# Reading a minibinder's interface, replacement by replacement

The target is a DUF6699 domain-containing protein from Psathyrellaceae.

Target sequence: MMQTHLHGFLHYSQIPQPEDPTIFCPLIWDLREAPASSARLAARPESPLTTRELNSPATQPSVTSLAITCDLLLASWTIEARNSLFVTISDVLRAVYVALHVPIKTSEWDTLSRKQQDRIHEAFQRRCRLAIDPAQCEAAGVMRIDYLGHHTLFGGLSPSLETDNTCILSLRRLPRSP

Starting binder: MTISEILEEMAKMDDDDIIDFLQDLRFELDSGKASDRRRRQIRRIIKLIKQNDFDSVRERAAER

This is the structural model for those sequences.
Amino acid sequence: MMQTHLHGFLHYSQIPQPEDPTIFCPLIWDLREAPASSARLAARPESPLTTRELNSPATQPSVTSLAITCDLLLASWTIEARNSLFVTISDVLRAVYVALHVPIKTSEWDTLSRKQQDRIHEAFQRRCRLAIDPAQCEAAGVMRIDYLGHHTLFGGLSPSLETDNTCILSLRRLPRSP
Amino acid sequence: MTISEILEEMAKMDDDDIIDFLQDLRFELDSGKASDRRRRQIRRIIKLIKQNDFDSVRERAAER
Repeated sequence: MMQTHLHGFLHYSQIPQPEDPTIFCPLIWDLREAPASSARLAARPESPLTTRELNSPATQPSVTSLAITCDLLLASWTIEARNSLFVTISDVLRAVYVALHVPIKTSEWDTLSRKQQDRIHEAFQRRCRLAIDPAQCEAAGVMRIDYLGHHTLFGGLSPSLETDNTCILSLRRLPRSP
Repeated sequence: MTISEILEEMAKMDDDDIIDFLQDLRFELDSGKASDRRRRQIRRIIKLIKQNDFDSVRERAAER
């Protein structure tokens, strides 16, 4: 079975980054923020990824479709990056971002315990307080990103050994307020 | 480590620790290095965490 290699910027490793022993992927990105303006490298935190970096193939060999799974999400919340030429780093980050900025359906919400609902509502309130337009954010309602609570930092991707063209998303908790 | 022992450890974890633990288990499962028995064990624990809220998992473990 051919093994797909993820671009080094996306790759989760158990070896921590030299800049910070708590991070295990070169990419730093809070999934609550749009990736083009906010995703950065730990080695170069002062500026976002360049257009050339964002347009790099996400995998070698390159693929036109990449599925992304995450144990922290409901199974029905599928994430897939597609590009007719080849899936890029930008395609991956956008696929994750777009999939997480979807309202939680009433049928999904009703399957959650009251305690889970309270935690998600607290995350929703935090996100809206920080939004440029809090009223618009509140009107749009609870989003899938709110389900993640404090685990909204990109932790890296790992290739799935069981499913072709699939990778596993790891997430890290936000640091406590400085 | 048995499933019961894993549950006892989880009773001591906060929600964020359980999430980090779940992701470590997934990484081990997909590394290809775990035995068949260990992989079955990991799958059971991942399923348990995903089917229940974290407080329910901790409470059941603590009642032992």

All structures here are modeled, so every effect on binding is a prediction, not a measurement.

## Round 1

Predicted binding after replacing the binder's K with N at position 50 is sharply reduced relative to the starting design, our reference. K50, in helix 3, lies against target D71 and forms a salt bridge with it. The variant has no reliable pose, perhaps because short, neutral asparagine cannot supply that pairing.

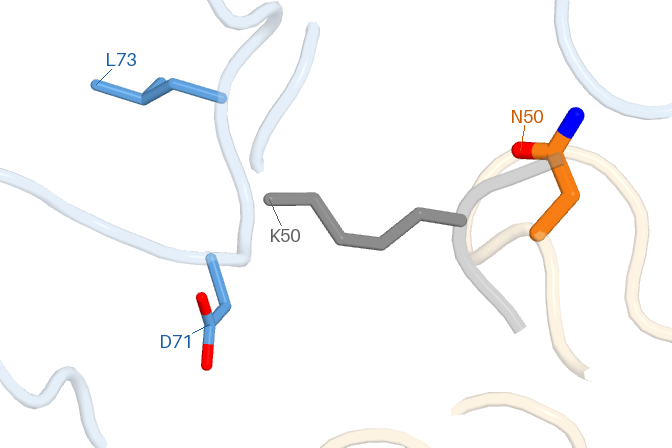
K to N at position 50 near target D71 and L73, with the old side chain gray, the new one orange and target residues blue. Here and below, any dashes link polar atoms that lie close in one sampled model; some don't hold up in repeat predictions, and the text doesn't count them.

## Round 2

Think of I to G at position 46 as a large predicted downgrade. I46 makes no steady contact with the target, yet the variant cannot be placed confidently. The contacts don't explain this; flexible glycine may destabilize helix 3.

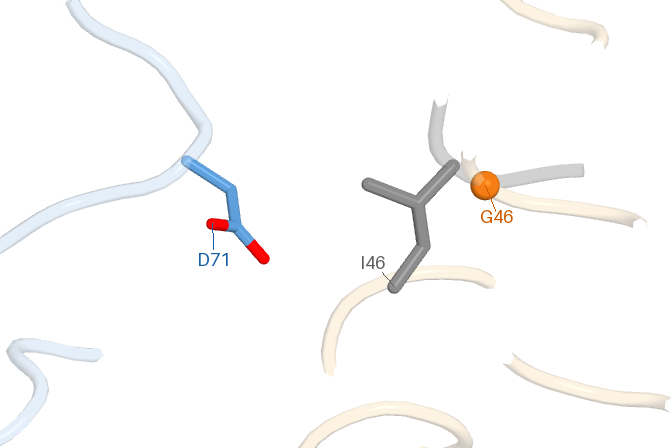
I to G at position 46, with target D71.

## Round 3

With G to W at position 32, the binder is expected to bind much worse. This loop glycine only grazes target L161, and tryptophan finds no lasting partner, while binder D30 moves away from target E162 and I168. The bulky ring may distort the loop.

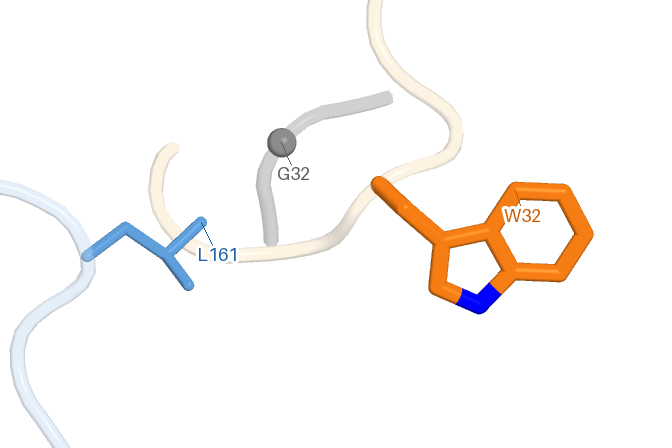
G to W at position 32, with target L161.

## Round 4

Modeled binding after F to N at position 27 is essentially unchanged. In helix 2, F27 rests on target Y12 and Q14; asparagine keeps Y12 and hydrogen-bonds to target S170, though binder R26 and D30 lose some packing. The aromatic ring seems dispensable, but the reference keeps it.

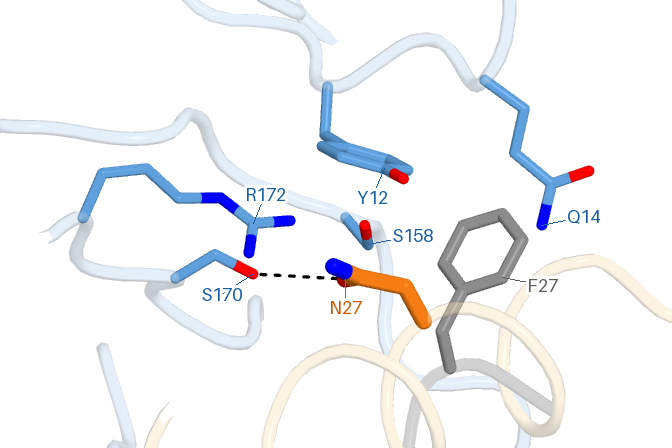
F to N at position 27, with target Y12, Q14 and S170.

## Round 5

Count D to Y at position 20 as a predicted downgrade. D20, in helix 2, hydrogen-bonds to target H151 and pairs with target R173. Tyrosine instead leans on target R172 and bonds to the R173 backbone. Binder D17 also loses its R173 salt bridge, and a new one between binder D16 and target R176 apparently cannot compensate.

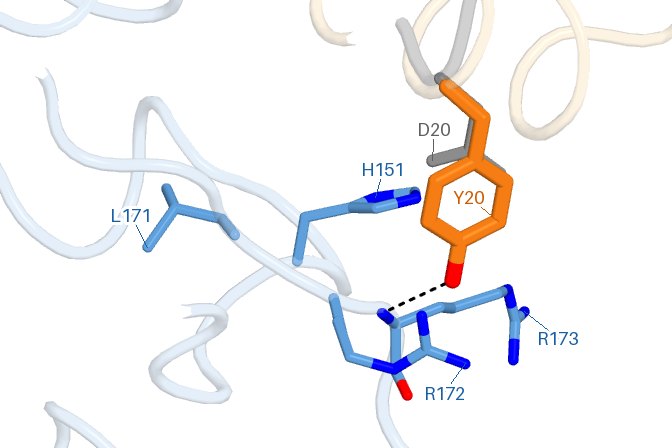
D to Y at position 20, with target H151, R172 and R173.

## Round 6

The variant with D to P at position 17 is predicted to bind far worse. Both D17 and binder D20 lose their salt bridges to target R173, although binder D16 gains one with target R176. Proline removes a charge and may also reshape the start of helix 2.

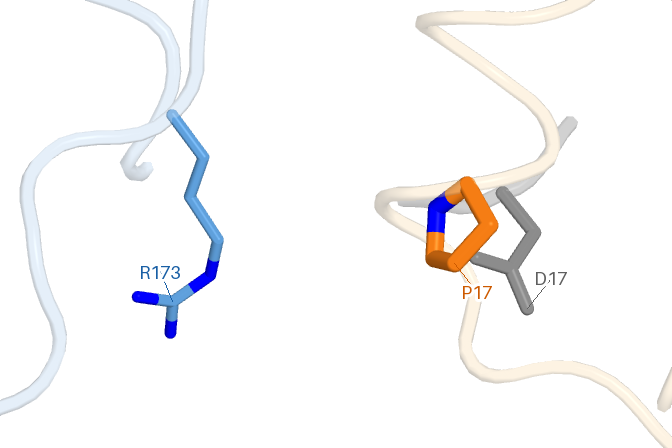
D to P at position 17, with target R173.

## Round 7

Computed binding after L to K at position 22 is reduced. L22, in helix 2, sits against target D71; lysine stays there and adds a hydrogen bond to its backbone. Binder Q51 gains hydrogen bonds to target Q116 and Y147, but binder K50 loses its D71 salt bridge, and binder D55 stops packing against target K115. The added positive charge may displace an existing partner.

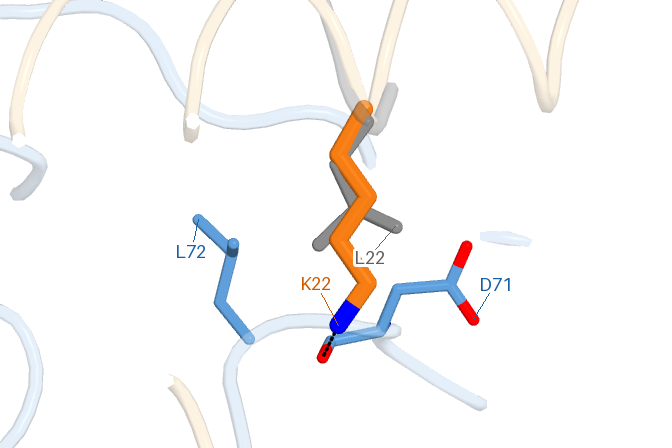
L to K at position 22, with target D71 and L72.

## Round 8

Think of D to E at position 20, R to E at 26 and D to F at 30 as a severe predicted downgrade. No dependable pose emerges. R26, in helix 2, normally pairs with target D71, so charge reversal is a plausible culprit, though the replacements cannot be separated.

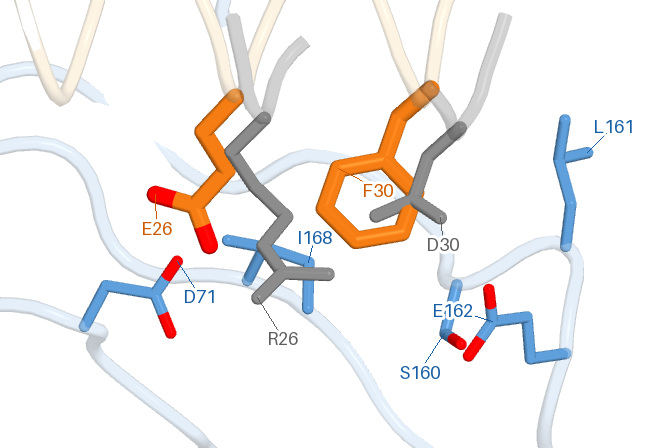
R to E at position 26 and D to F at 30, with target D71, E162 and I168.

## Round 9

With D to Y at position 15, I to N at 46 and D to Y at 55, expect much weaker binding. The model finds no convincing placement. In the reference, D15 in helix 2 pairs with target R119, and D55 in helix 4 with target K115. Losing those charges could matter, as could making position 46 polar.

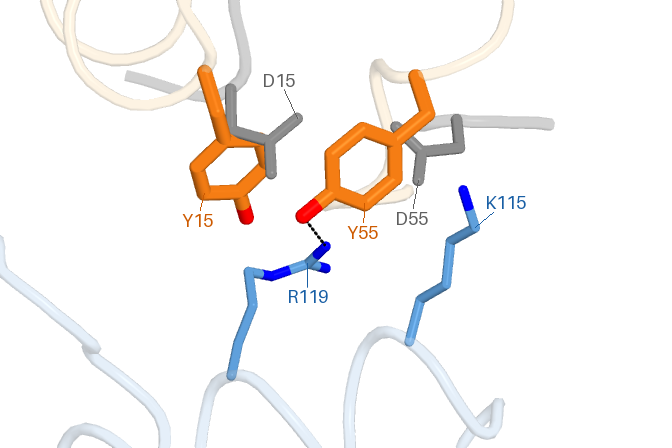
D to Y at positions 15 and 55, with target R119 and K115.

## Round 10

Predicted binding after D to N at position 20, D to M at 30 and K to R at 50 falls steeply. The pose is too uncertain to read. Neutralizing D20 would remove its salt bridge to target R173, but no single replacement can be blamed.

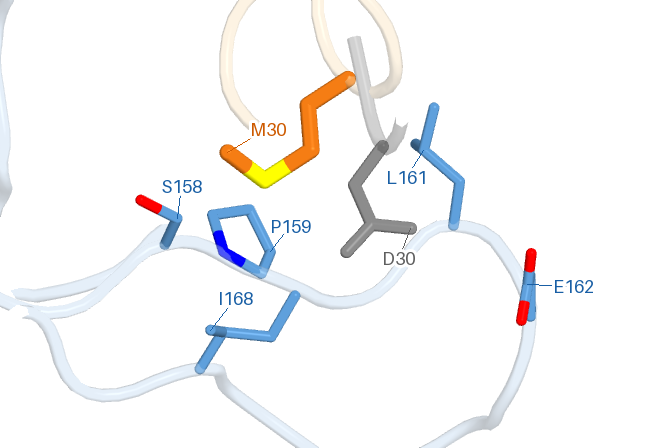
D to M at position 30, with target L161, E162 and I168.

## Round 11

Treat D to R at position 16 as a major predicted downgrade. D16, in helix 2, nestles against target H151 and R173, with a backbone hydrogen bond to the latter. The variant lacks a trustworthy pose, plausibly because this basic patch repels arginine.

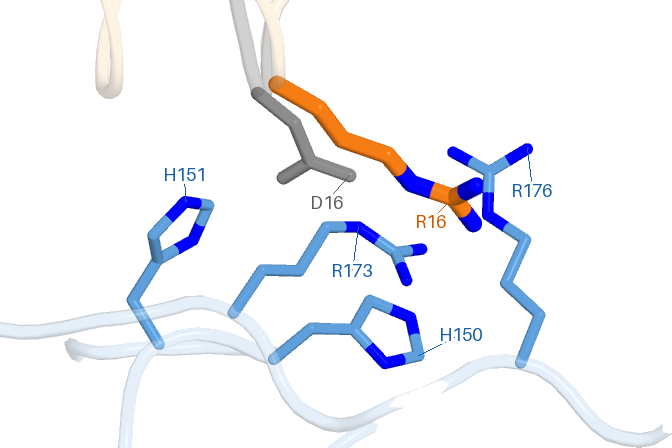
D to R at position 16, with target H151, R173 and R176.

## Round 12

The variant with R to K at position 26 binds far worse in the model. R26 packs against target D71 and I168 while forming a salt bridge with D71. Lysine keeps the charge but yields no settled pose, suggesting that arginine's reach and flat guanidinium group matter too.

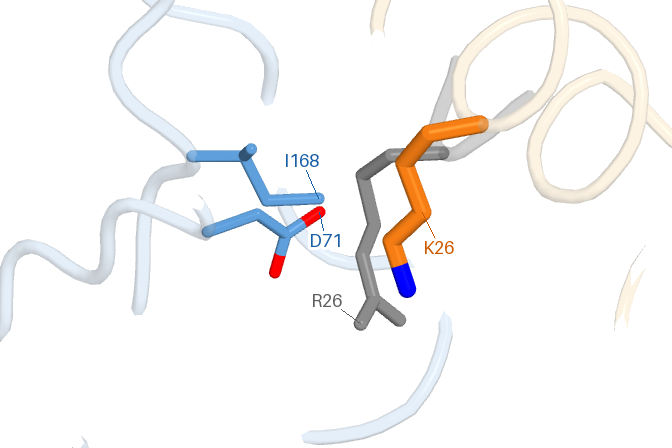
R to K at position 26, with target D71 and I168.

## Round 13

Predicted binding after D to N at position 30 is improved. D30, in helix 2, touches target I168 but sits near the like charge of target E162. Asparagine keeps I168, touches target S160 and hydrogen-bonds to the backbone of target P159 and L161. Swapping a repelled charge for a hydrogen-bond donor likely outweighs binder Q23's lost packing on target S170. This variant becomes the reference.

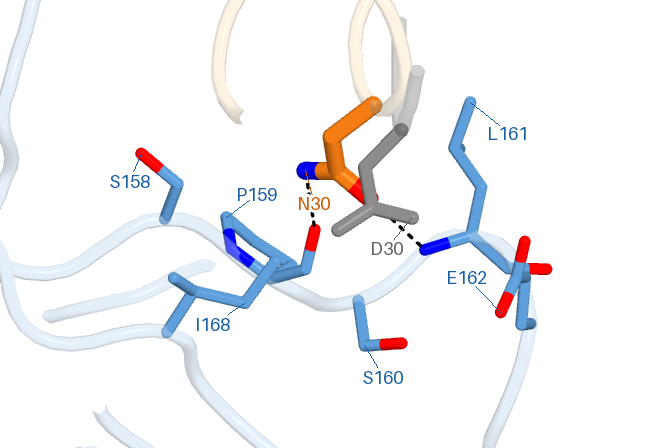
D to N at position 30, with target P159, L161, E162 and I168.

## Round 14

Think of D to E at position 20, F to H at 27 and D to G at 53 as neutral for predicted binding. E20 keeps the hydrogen bond to target H151 but pairs with target R172, while binder D16 takes over from D17 at target R173. H27 keeps target Y12 and bonds to target S170. Loop residue 53 loses only a glancing touch on target S113. These look like even trades, and none is carried forward.

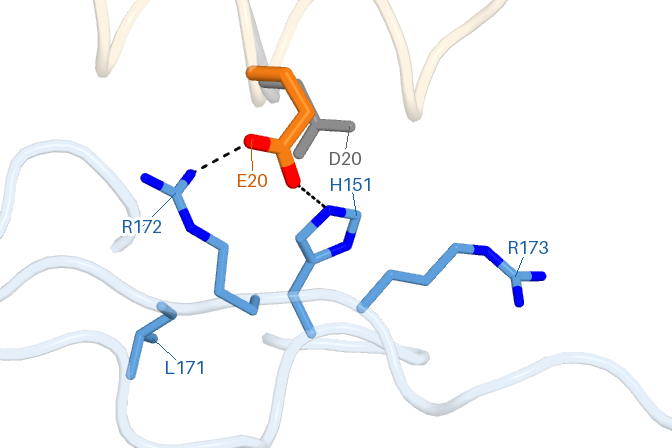
D to E at position 20, with target H151, R172 and R173.

## Round 15

With L to F at position 22, R to G at 26 and I to R at 46, the binder is predicted to bind much worse. It has no credible pose. Glycine cannot reproduce R26's salt bridge to target D71, although the other replacements may contribute.

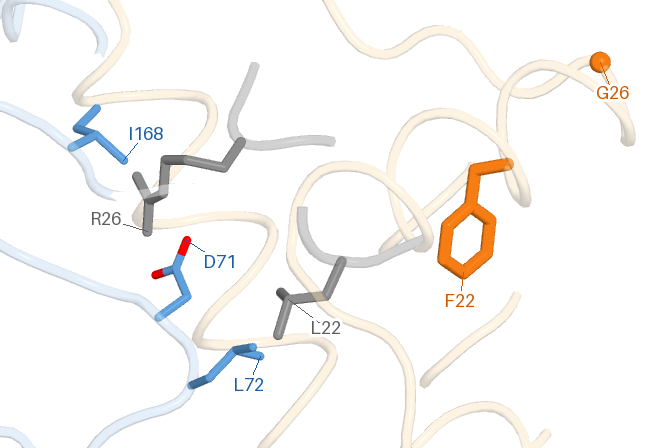
R to G at position 26 and L to F at 22, laid onto the reference pose, with target D71, L72 and I168.

## Round 16

Modeled binding after R to E at position 26, N to M at 30 and D to S at 55 is greatly reduced. E26 now faces the like charge of target D71. M30 rests on target S158 and I168 but gives up asparagine's hydrogen bonds to the target backbone. New hydrogen bonds, including one from S55 to target K115, seem too little to offset these losses.

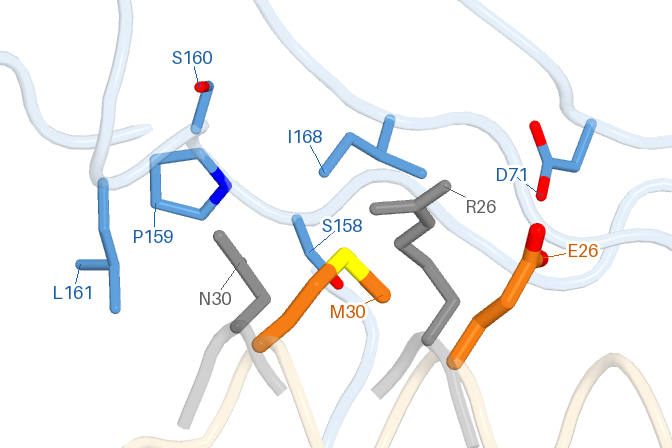
N to M at position 30 and R to E at 26, with target D71, P159, L161 and I168.

## Round 17

Think of I to A at position 19, K to R at 50 and D to G at 53 as a large predicted upgrade. A19, in helix 2, still packs against target L72 and H151. R50 retains lysine's salt bridge to target D71 and adds hydrogen bonds to target T69 and the backbone of C70, L73 and A75. G53 brushes target L74, Q116 and Y147, and binder D16 gains a hydrogen bond to target H150.

Arginine's network is a tempting explanation, but R50 also appears in round 10 and G53 in round 14 without a gain, so the credit belongs to the combination. All three replacements enter the reference.

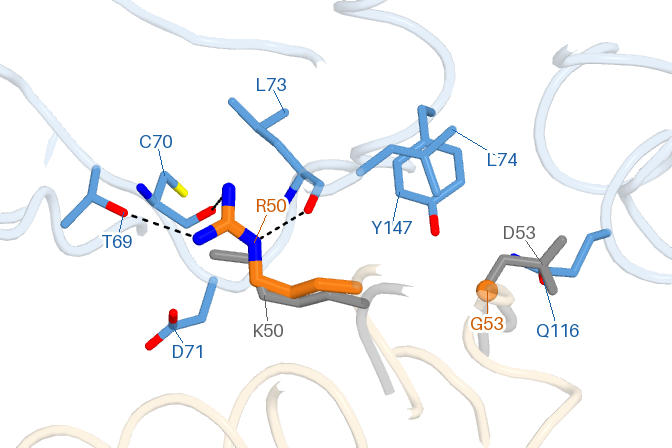
K to R at position 50 and D to G at 53, with the old binder laid onto the new pose and target T69, D71, L73 and Q116 drawn.

## What this target wants

The best design carries A19, N30, R50 and G53. It has a confidently modeled interface and is predicted to bind far better than the start.

Final binder: MTISEILEEMAKMDDDDIADFLQDLRFELNSGKASDRRRRQIRRIIKLIRQNGFDSVRERAAER

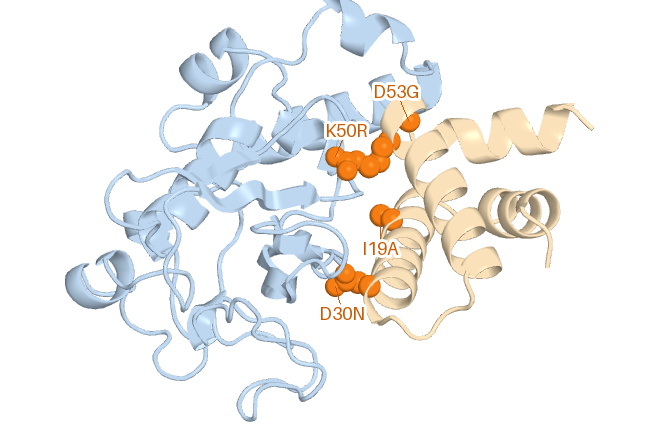
The final complex, with the target pale blue, the binder pale orange and side chains that differ from the start as orange spheres.

The predictions favor acidic binder residues at 15, 16, 17 and 20, facing target R119, H150, H151 and R173. Around target D71, they favor arginine at 26 and a long basic side chain at 50, arginine in the best combination, supported by hydrophobic L22 and I46. Position 30 does best with a neutral amide that bonds to the target backbone.

Binder Q23 bonds to the backbone of target L171, R43 pairs with target E162, and F54 packs against target L72, Q116 and Y147, though none is varied here. Position 27 tolerates polar side chains, and small residues suit 19 and 53 in the final combination.

The models argue against like charges near target D71, E162 or R173, lysine at binder position 22 or 26, proline at 17, tryptophan at 32 and glycine at 46.